# Mutating an antibody Fv against a Holliday junction resolvase

The target was a Holliday junction resolvase from TACK group archaea, a type of enzyme that cuts four-way DNA junctions. Its site spanned helices, strands and loops, mixing hydrophobic and charged side chains.

Target sequence: MGQTPYRRGRGREYYALRILRSEGWMCCRSAASHSPVDIFAGKDGEVLLVQVKGEKGRMGRGELQRFLSWVEAFNARGEIWYFTRKGVRRVDVGGSRRSEGRGDPREGSAVRF

Starting Fv: VH: EVQLQQSGPELVQPGASVKISCKTSGYDFEILYIHWVKQSHGKSLEWIGGIQVFYGRTSYKQSFKDKATLTVDKSSSTAYMELNSLTSEDSAVYYCATNRFQYWGQGTLVTVSA VL: DILLTQSPAILSVSPGERVSFSCRASQSIRSYLHWFQQRINGSPRLLIEYTTRSVSGIPSRFSGSGSGTDFTLTINSVESEDIADYYCQQDRYYPLTFGSGTKLEIK

This is the structural model for those sequences.
Amino acid sequence: MGQTPYRRGRGREYYALRILRSEGWMCCRSAASHSPVDIFAGKDGEVLLVQVKGEKGRMGRGELQRFLSWVEAFNARGEIWYFTRKGVRRVDVGGSRRSEGRGDPREGSAVRF
Amino acid sequence: EVQLQQSGPELVQPGASVKISCKTSGYDFEILYIHWVKQSHGKSLEWIGGIQVFYGRTSYKQSFKDKATLTVDKSSSTAYMELNSLTSEDSAVYYCATNRFQYWGQGTLVTVSA
Amino acid sequence: DILLTQSPAILSVSPGERVSFSCRASQSIRSYLHWFQQRINGSPRLLIEYTTRSVSGIPSRFSGSGSGTDFTLTINSVESEDIADYYCQQDRYYPLTFGSGTKLEIK
Repeated sequence: MGQTPYRRGRGREYYALRILRSEGWMCCRSAASHSPVDIFAGKDGEVLLVQVKGEKGRMGRGELQRFLSWVEAFNARGEIWYFTRKGVRRVDVGGSRRSEGRGDPREGSAVRF
Repeated sequence: EVQLQQSGPELVQPGASVKISCKTSGYDFEILYIHWVKQSHGKSLEWIGGIQVFYGRTSYKQSFKDKATLTVDKSSSTAYMELNSLTSEDSAVYYCATNRFQYWGQGTLVTVSA
Repeated sequence: DILLTQSPAILSVSPGERVSFSCRASQSIRSYLHWFQQRINGSPRLLIEYTTRSVSGIPSRFSGSGSGTDFTLTINSVESEDIADYYCQQDRYYPLTFGSGTKLEIK
């Protein structure tokens, strides 16, 4: 139990975990100091990678490049979540999760490993 | 929040090329993925392809791979689609849209005259 | 390519009625099905994403249901402003594909 060192209440990442879990995602926080990804989430064979920001936060170019490289490596969806006074704004980033038209690996079809 | 402003209507002859612009505002352009969609005869919507702005990486529907070329200009926050070798079958309204299709441009009418 | 078949092509209903739009996929797309409205002379507008997920700014009378290959968009009490074409769209597989559309007419 980390106790009061973080301030009173939950941080943005813990709030995001609550939202994702309510949507049926199995998820956890990453080690923040060494990863461009704040949250890893899985659901129905899908992988979602999340970076959390305040309302006016912006990813630096290097940070965005690292985040996108992880999104591609995991063949995942990528989202940036902006915490605003009106709620959380979820912005999809990155490209297609799939580059080939063969069977869906998430349904057990395998093209290769 | 994100706004997409497309270039105006085009009337062109068969065999010509056209380049449609899609200027974005209200967001960090580099985080976007821009889709392009064709709407023929006012009914059908057909995905042409898309471009991931950060890397300039493109994906195309196979039937458009030799017809369309997608590019971006990060300095002007503008995405482009060039259509080449136009025929009457290319007459349509063309849209740009962001990832998840949440924000759309107003459309660009392209008319290829006989 | 995933074929999305929408039926019927035209729906004609009275104000206040409940209406449902059907979209069928040629193979399973799980929940990766999204719904759009397009009014005359307008751009498409996202109504529902991921089969059931509400979109900010969309009236609560719009809802979605289904999974796998069979999907439904429902308007529980149609209003005159709902006159439009409605499209389903999938993004589980490339190329991304749209349905042929259903036109909603109000009597």

Residues were numbered sequentially along each chain, and those labeled heavy or light belong to the binder. All structures and binding changes here were computational predictions, not experimental observations.

## Round 1: heavy N99Y/light R30Y

The modeled complex suggested that heavy N99Y/light R30Y tightened binding relative to the starting Fv. In CDR-H3, heavy N99 had rested against target D92, whereas tyrosine reached target R89 and V91. In CDR-L1, light 30 traded hydrogen bonds to the target D44 and R106 backbones for packing against D44.

The pose shifted, bringing heavy I31 onto target M59, I80 and Y82. That hydrophobic burial may have helped, though neither mutation could be credited alone. This variant became the template, the design on which further mutations were made.

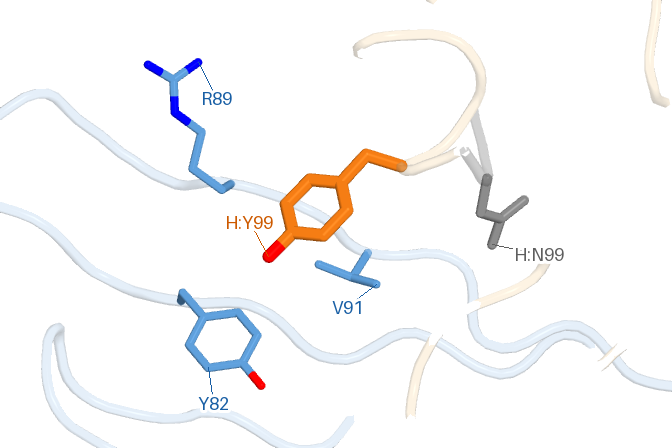
Heavy N99Y near target Y82, R89 and V91, with the old binder laid onto the new pose (old side chain gray, new orange, target residues blue). Throughout, dashed lines are the polar contacts of just the one model drawn; only those that persist from model to model count as bonds in the text.

## Round 2: heavy Q52M/R100E

Swapping in heavy Q52M/R100E was predicted to leave a far weaker binder. Heavy Q52, in CDR-H2, had touched target L68 and hydrogen-bonded to the V93 backbone, while heavy R100 had formed a salt bridge with target E79. The variant could not be placed reliably. Plausibly, methionine forfeited the hydrogen bond and glutamate was repelled by target E79 and D92. The template stayed.

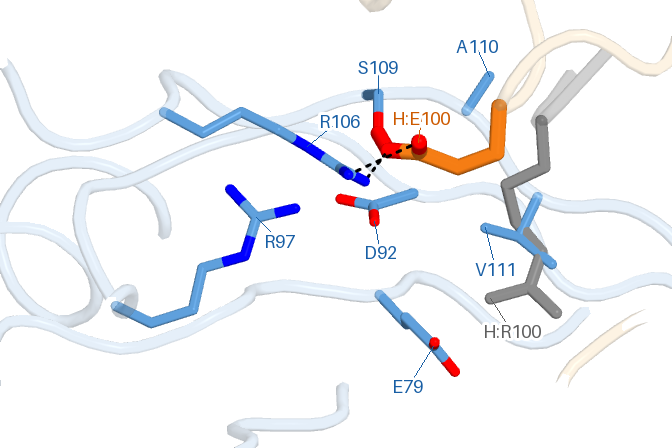
Heavy R100E with target residues including E79, D92 and R97.

## Round 3: light D91F/Y94F

The light D91F/Y94F variant probably bound worse, according to the model. In CDR-L3, light D91 had made a salt bridge with target R77 and backbone hydrogen bonds with R77 and R97; phenylalanine found no lasting partner. Light 94 moved from target R97 to S99 and D104. The shifted pose also took heavy I31 off target I80 and Y82, so both polar and hydrophobic losses may have counted. Neither mutation was kept.

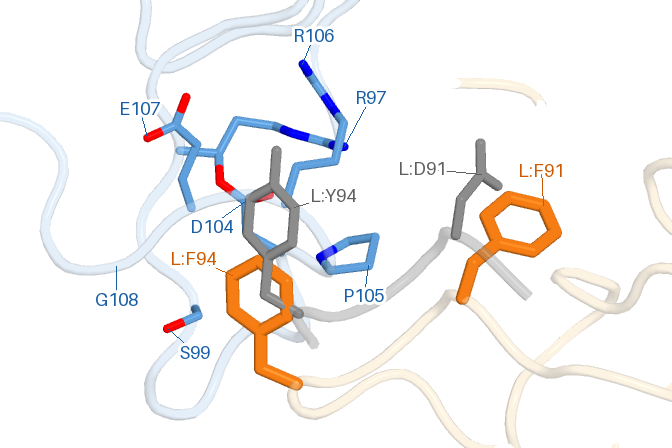
Light D91F/Y94F with target residues including R97, S99 and D104.

## Round 4: heavy I31F/Y33H

For heavy I31F/Y33H, both in CDR-H1, predicted affinity declined. Heavy F31 kept target M59, L64 and I80 but exchanged Y82 and V91 for V93. Heavy H33 held target G94 and lost V93. The pose moved, and heavy Q52 lost its hydrogen bond. A rigid ring may have fitted the hydrophobic patch less well than branched isoleucine. The template was retained.

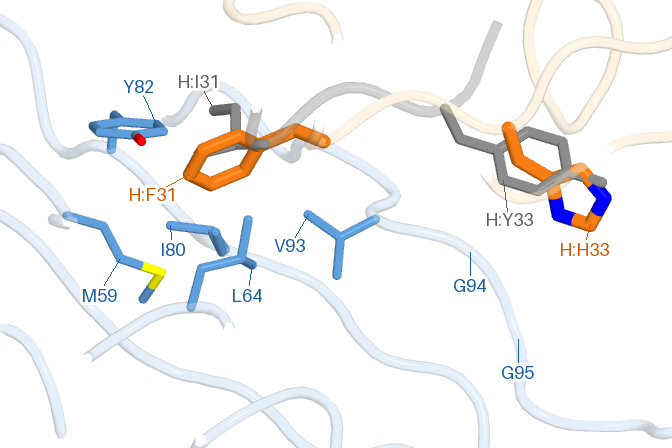
Heavy I31F/Y33H with target residues including M59, L64, I80, V93 and G94.

## Round 5: heavy E30Y/light Y93D

Modeling indicated that heavy E30Y/light Y93D loosened binding versus the template. Heavy 30 gave up its salt bridge with target R61, instead lying against R61 and L64 and hydrogen-bonding to the M59 backbone. Light 93 had no persistent contact before or after. Heavy I31 again slipped off target I80 and Y82, perhaps displaced by its bulkier neighbor. The pair was dropped.

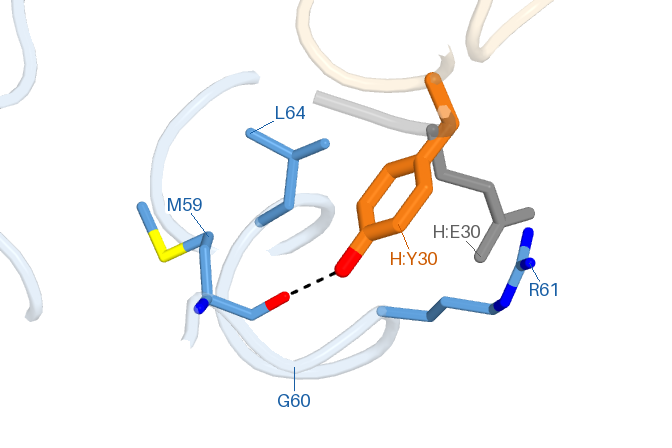
Heavy E30Y beside target M59, G60, R61 and L64.

## Round 6: heavy Y27M/light D91W

Introducing heavy Y27M/light D91W was expected to give about as good a binder as the template. Heavy 27 lost its contact with target Y82. Light W91 lay against target R77 in place of the salt bridge, a pairing that aromatic rings often make with arginine. New contacts from heavy R57 to target G95, R97 and E100 may have offset the losses. The template did not change.

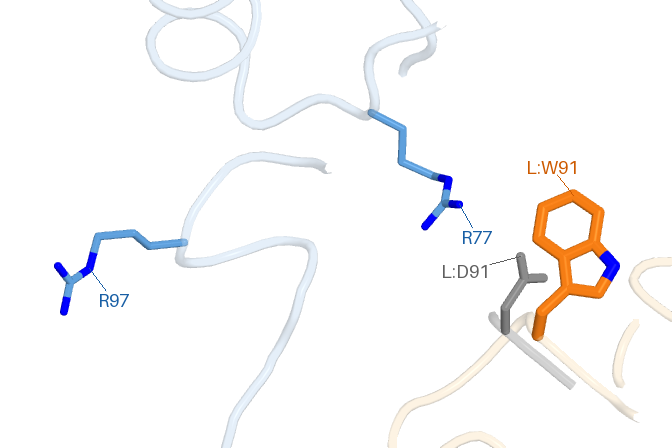
Light D91W with target R77 and R97.

## Round 7: heavy R100Y/light D91E

The heavy R100Y/light D91E variant bound about equally in the prediction. Tyrosine replaced the heavy R100 salt bridge to target E79 with a hydrogen bond and removed a positive charge near target R90. Light E91 paired with target R97 instead of R77, but approached the acidic target D92. Gains and costs appeared to cancel, and neither mutation was adopted.

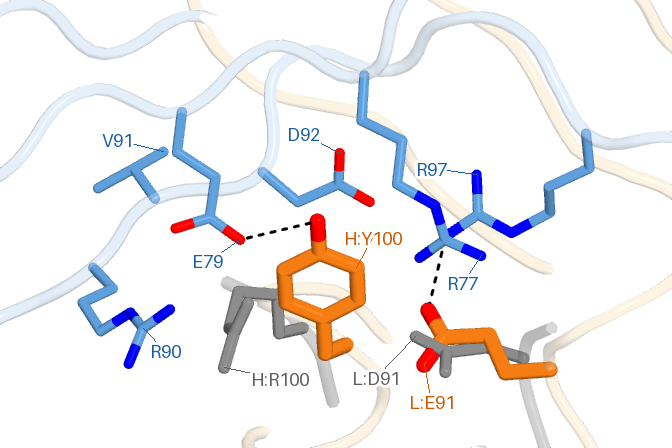
Heavy R100Y/light D91E with target residues including R77, E79, D92 and R97.

## Round 8: heavy R57K/light Y32D

For heavy R57K/light Y32D, computed affinity held roughly steady. Lysine preserved the CDR-H2 salt bridge to target E72. Light 32 lost its hydrogen bond to target E46 and its packing against R77, and placed a negative charge near E46. The contacts did not explain why this was tolerated. The template stood.

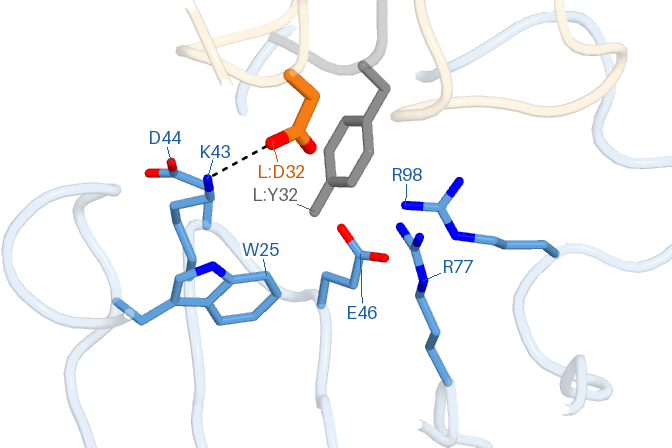
Light Y32D with target residues including K43, E46 and R77.

## Round 9: heavy E30D/light R53K

The modeled complex suggested that heavy E30D/light R53K strengthened binding. The shorter heavy D30 lost the salt bridge to target R61 and only grazed L64. In CDR-L2, light K53 stayed against target E23 without the former salt bridge, gained a hydrogen bond to S22, and no longer crowded the positive R90. Reduced repulsion may have helped, but with two salt bridges gone, the contacts explained the gain poorly. Both mutations entered the template.

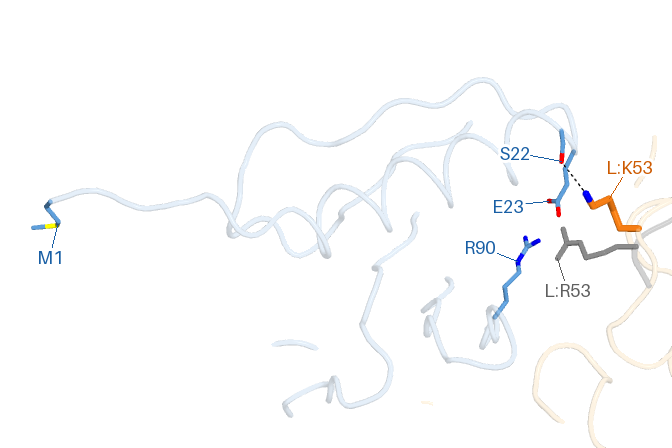
Light R53K with target M1, S22, E23 and R90.

## Round 10: heavy I31L/F54L

Swapping in heavy I31L/F54L gave a much weaker predicted binder. Heavy I31 had nestled among target M59, L64, I80, Y82 and V91, and heavy F54 had covered the target helix at R61, L64, Q65 and L68. No dependable pose emerged for the variant. Because leucine is also hydrophobic, shape probably mattered at one or both positions. The mutations were discarded.

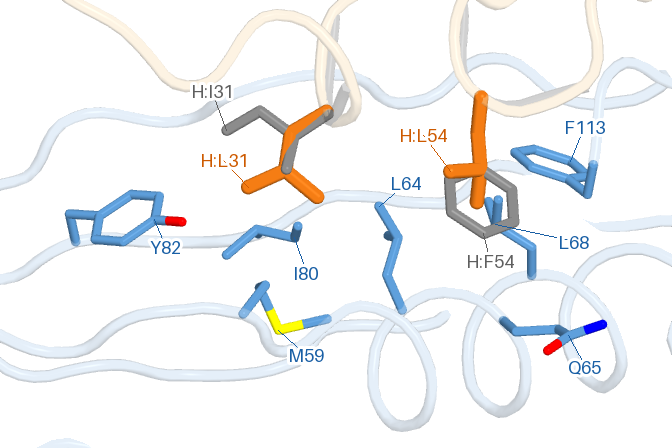
Heavy I31L/F54L laid onto the earlier design's pose, with target residues including M59, L64, L68 and I80.

## Round 11: light Y32K/Y93Q

The light Y32K/Y93Q variant probably bound far worse, as modeled. Light Y32 had contacted target K43, D44, E46 and R77, and light Y93 had by now settled against target S99 and E100. The variant's placement was too uncertain to assign contacts. Lysine may have been repelled by target K43 and R77, although losing the second ring could also have hurt. The template was kept.

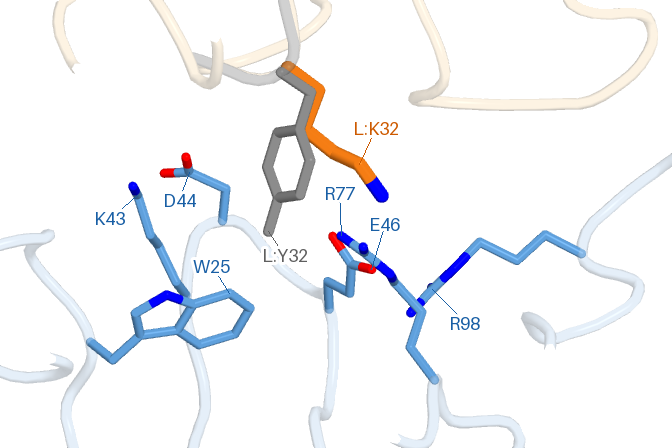
Light Y32K with target residues including K43, D44, E46 and R77.

## Round 12: heavy I31F/light S31G

For heavy I31F/light S31G, predicted affinity fell sharply, and no trustworthy pose was found. Glycine lacked the hydroxyl with which light S31 had bonded to target K43, and phenylalanine again replaced the isoleucine in the hydrophobic patch. This echoed round 4, though neither round isolated heavy I31F. Nothing was carried forward.

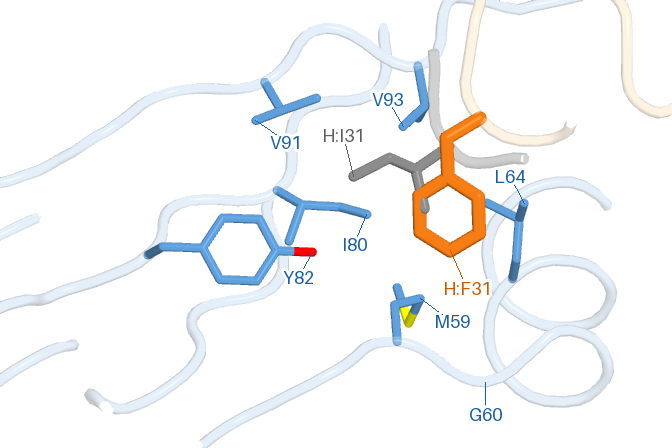
Heavy I31F with target residues including M59, L64, I80, Y82 and V91.

## Round 13: light Y32W/L96W

Modeling suggested that light Y32W/L96W tightened binding. Light W32 kept target K43, E46 and R77, added W25, and hydrogen-bonded to D44 instead of the K43 backbone. Its broad indole ring plausibly suited these aromatic and long charged side chains. Light 96, previously without a stable contact, just brushed target R77.

The pose also shifted, bringing heavy framework residues T71 and V72 against target A110 and V111, so the gain may have arisen in several places. This variant became the template.

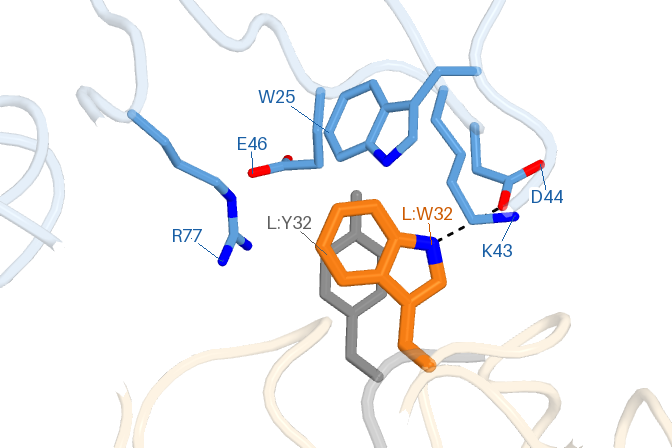
Light Y32W with target W25, K43, D44, E46 and R77.

## Round 14: heavy F54V/light D91S

Introducing heavy F54V/light D91S was predicted to leave a far weaker binder. Where heavy F54 had spanned the target helix, the small valine only skimmed R61. Light S91 lost the salt bridge to target R77 and made a backbone hydrogen bond with target S96. In the altered pose, heavy I31 left target I80. Uncovering the helix was a likely cost, consistent with round 10. The template remained.

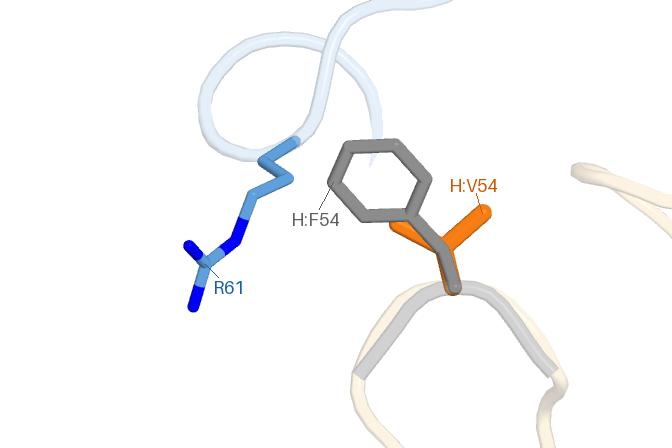
Heavy F54V near target R61, with the old binder laid onto the new pose.

## Round 15: heavy Y55R/Y99N

The heavy Y55R/Y99N variant was computed to bind about equally. In CDR-H2, heavy R55 kept target L68 and added a salt bridge to E72 and hydrogen bonds to S69 and the Q65 backbone. Heavy N99 traded packing against target V91 for hydrogen bonds to the R90 and D92 backbones. The pose moved and framework contacts with target A110 disappeared, perhaps canceling the polar gains. The pair was not adopted.

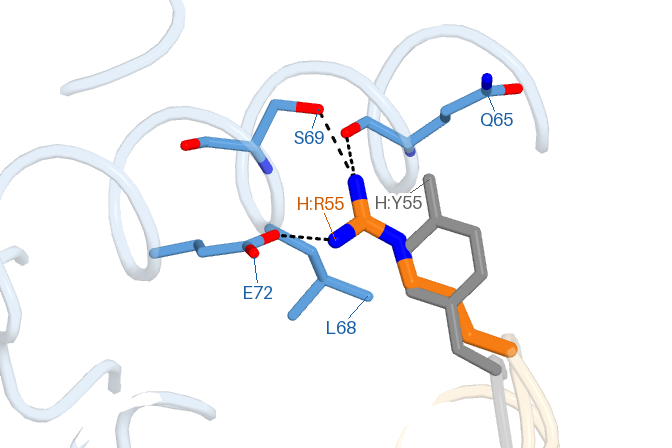
Heavy Y55R with target Q65, L68, S69 and E72.

## The final design and what the target favored

The best design came from round 13 and was predicted to bind far better than the starting Fv. It carried heavy E30D/N99Y and light R30Y/Y32W/R53K/L96W.

Final Fv: VH: EVQLQQSGPELVQPGASVKISCKTSGYDFDILYIHWVKQSHGKSLEWIGGIQVFYGRTSYKQSFKDKATLTVDKSSSTAYMELNSLTSEDSAVYYCATYRFQYWGQGTLVTVSA VL: DILLTQSPAILSVSPGERVSFSCRASQSIYSWLHWFQQRINGSPRLLIEYTTKSVSGIPSRFSGSGSGTDFTLTINSVESEDIADYYCQQDRYYPWTFGSGTKLEIK

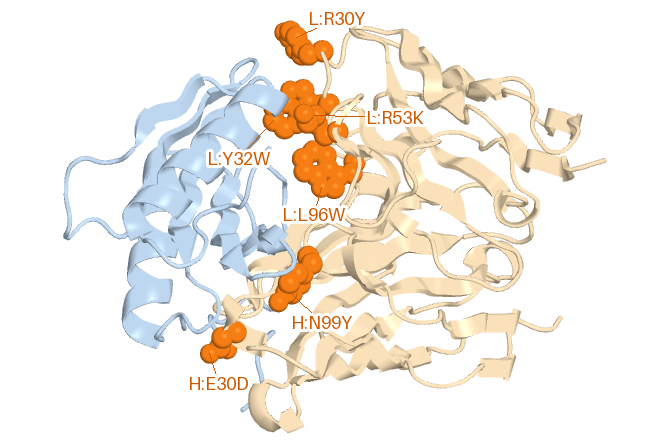
The final complex, with the target pale blue, the binder pale orange and side chains that differ from the start as orange spheres.

Mutations always came in pairs, so preferences at single positions remained inferences. The predictions favored a closely fitted hydrophobic center: isoleucine at heavy 31 against target M59, L64, I80, Y82 and V91, and phenylalanine at heavy 54 across the helix. On the light chain they favored aromatics, with W32 beside target W25, K43 and R77, and light Y30 against target D44.

Around these, the favored design paired heavy D30 with target R61, heavy R57 with target E72, heavy R100 with target E79 and light D91 with target R77. Heavy Q52, light S31 and light K53 supplied hydrogen bonds. Some pairs tolerated lysine at heavy 57, arginine at heavy 55, asparagine at heavy 99, tyrosine at heavy 100, aspartate at light 32, or tryptophan or glutamate at light 91.

The predictions disfavored variants that reshaped heavy 31, shrank heavy 54, or placed a ring at heavy 30, an acid at heavy 100, lysine at light 32, or phenylalanine or serine at light 91. Overall, they favored preserving the hydrophobic fit while adjusting packing and charge around it.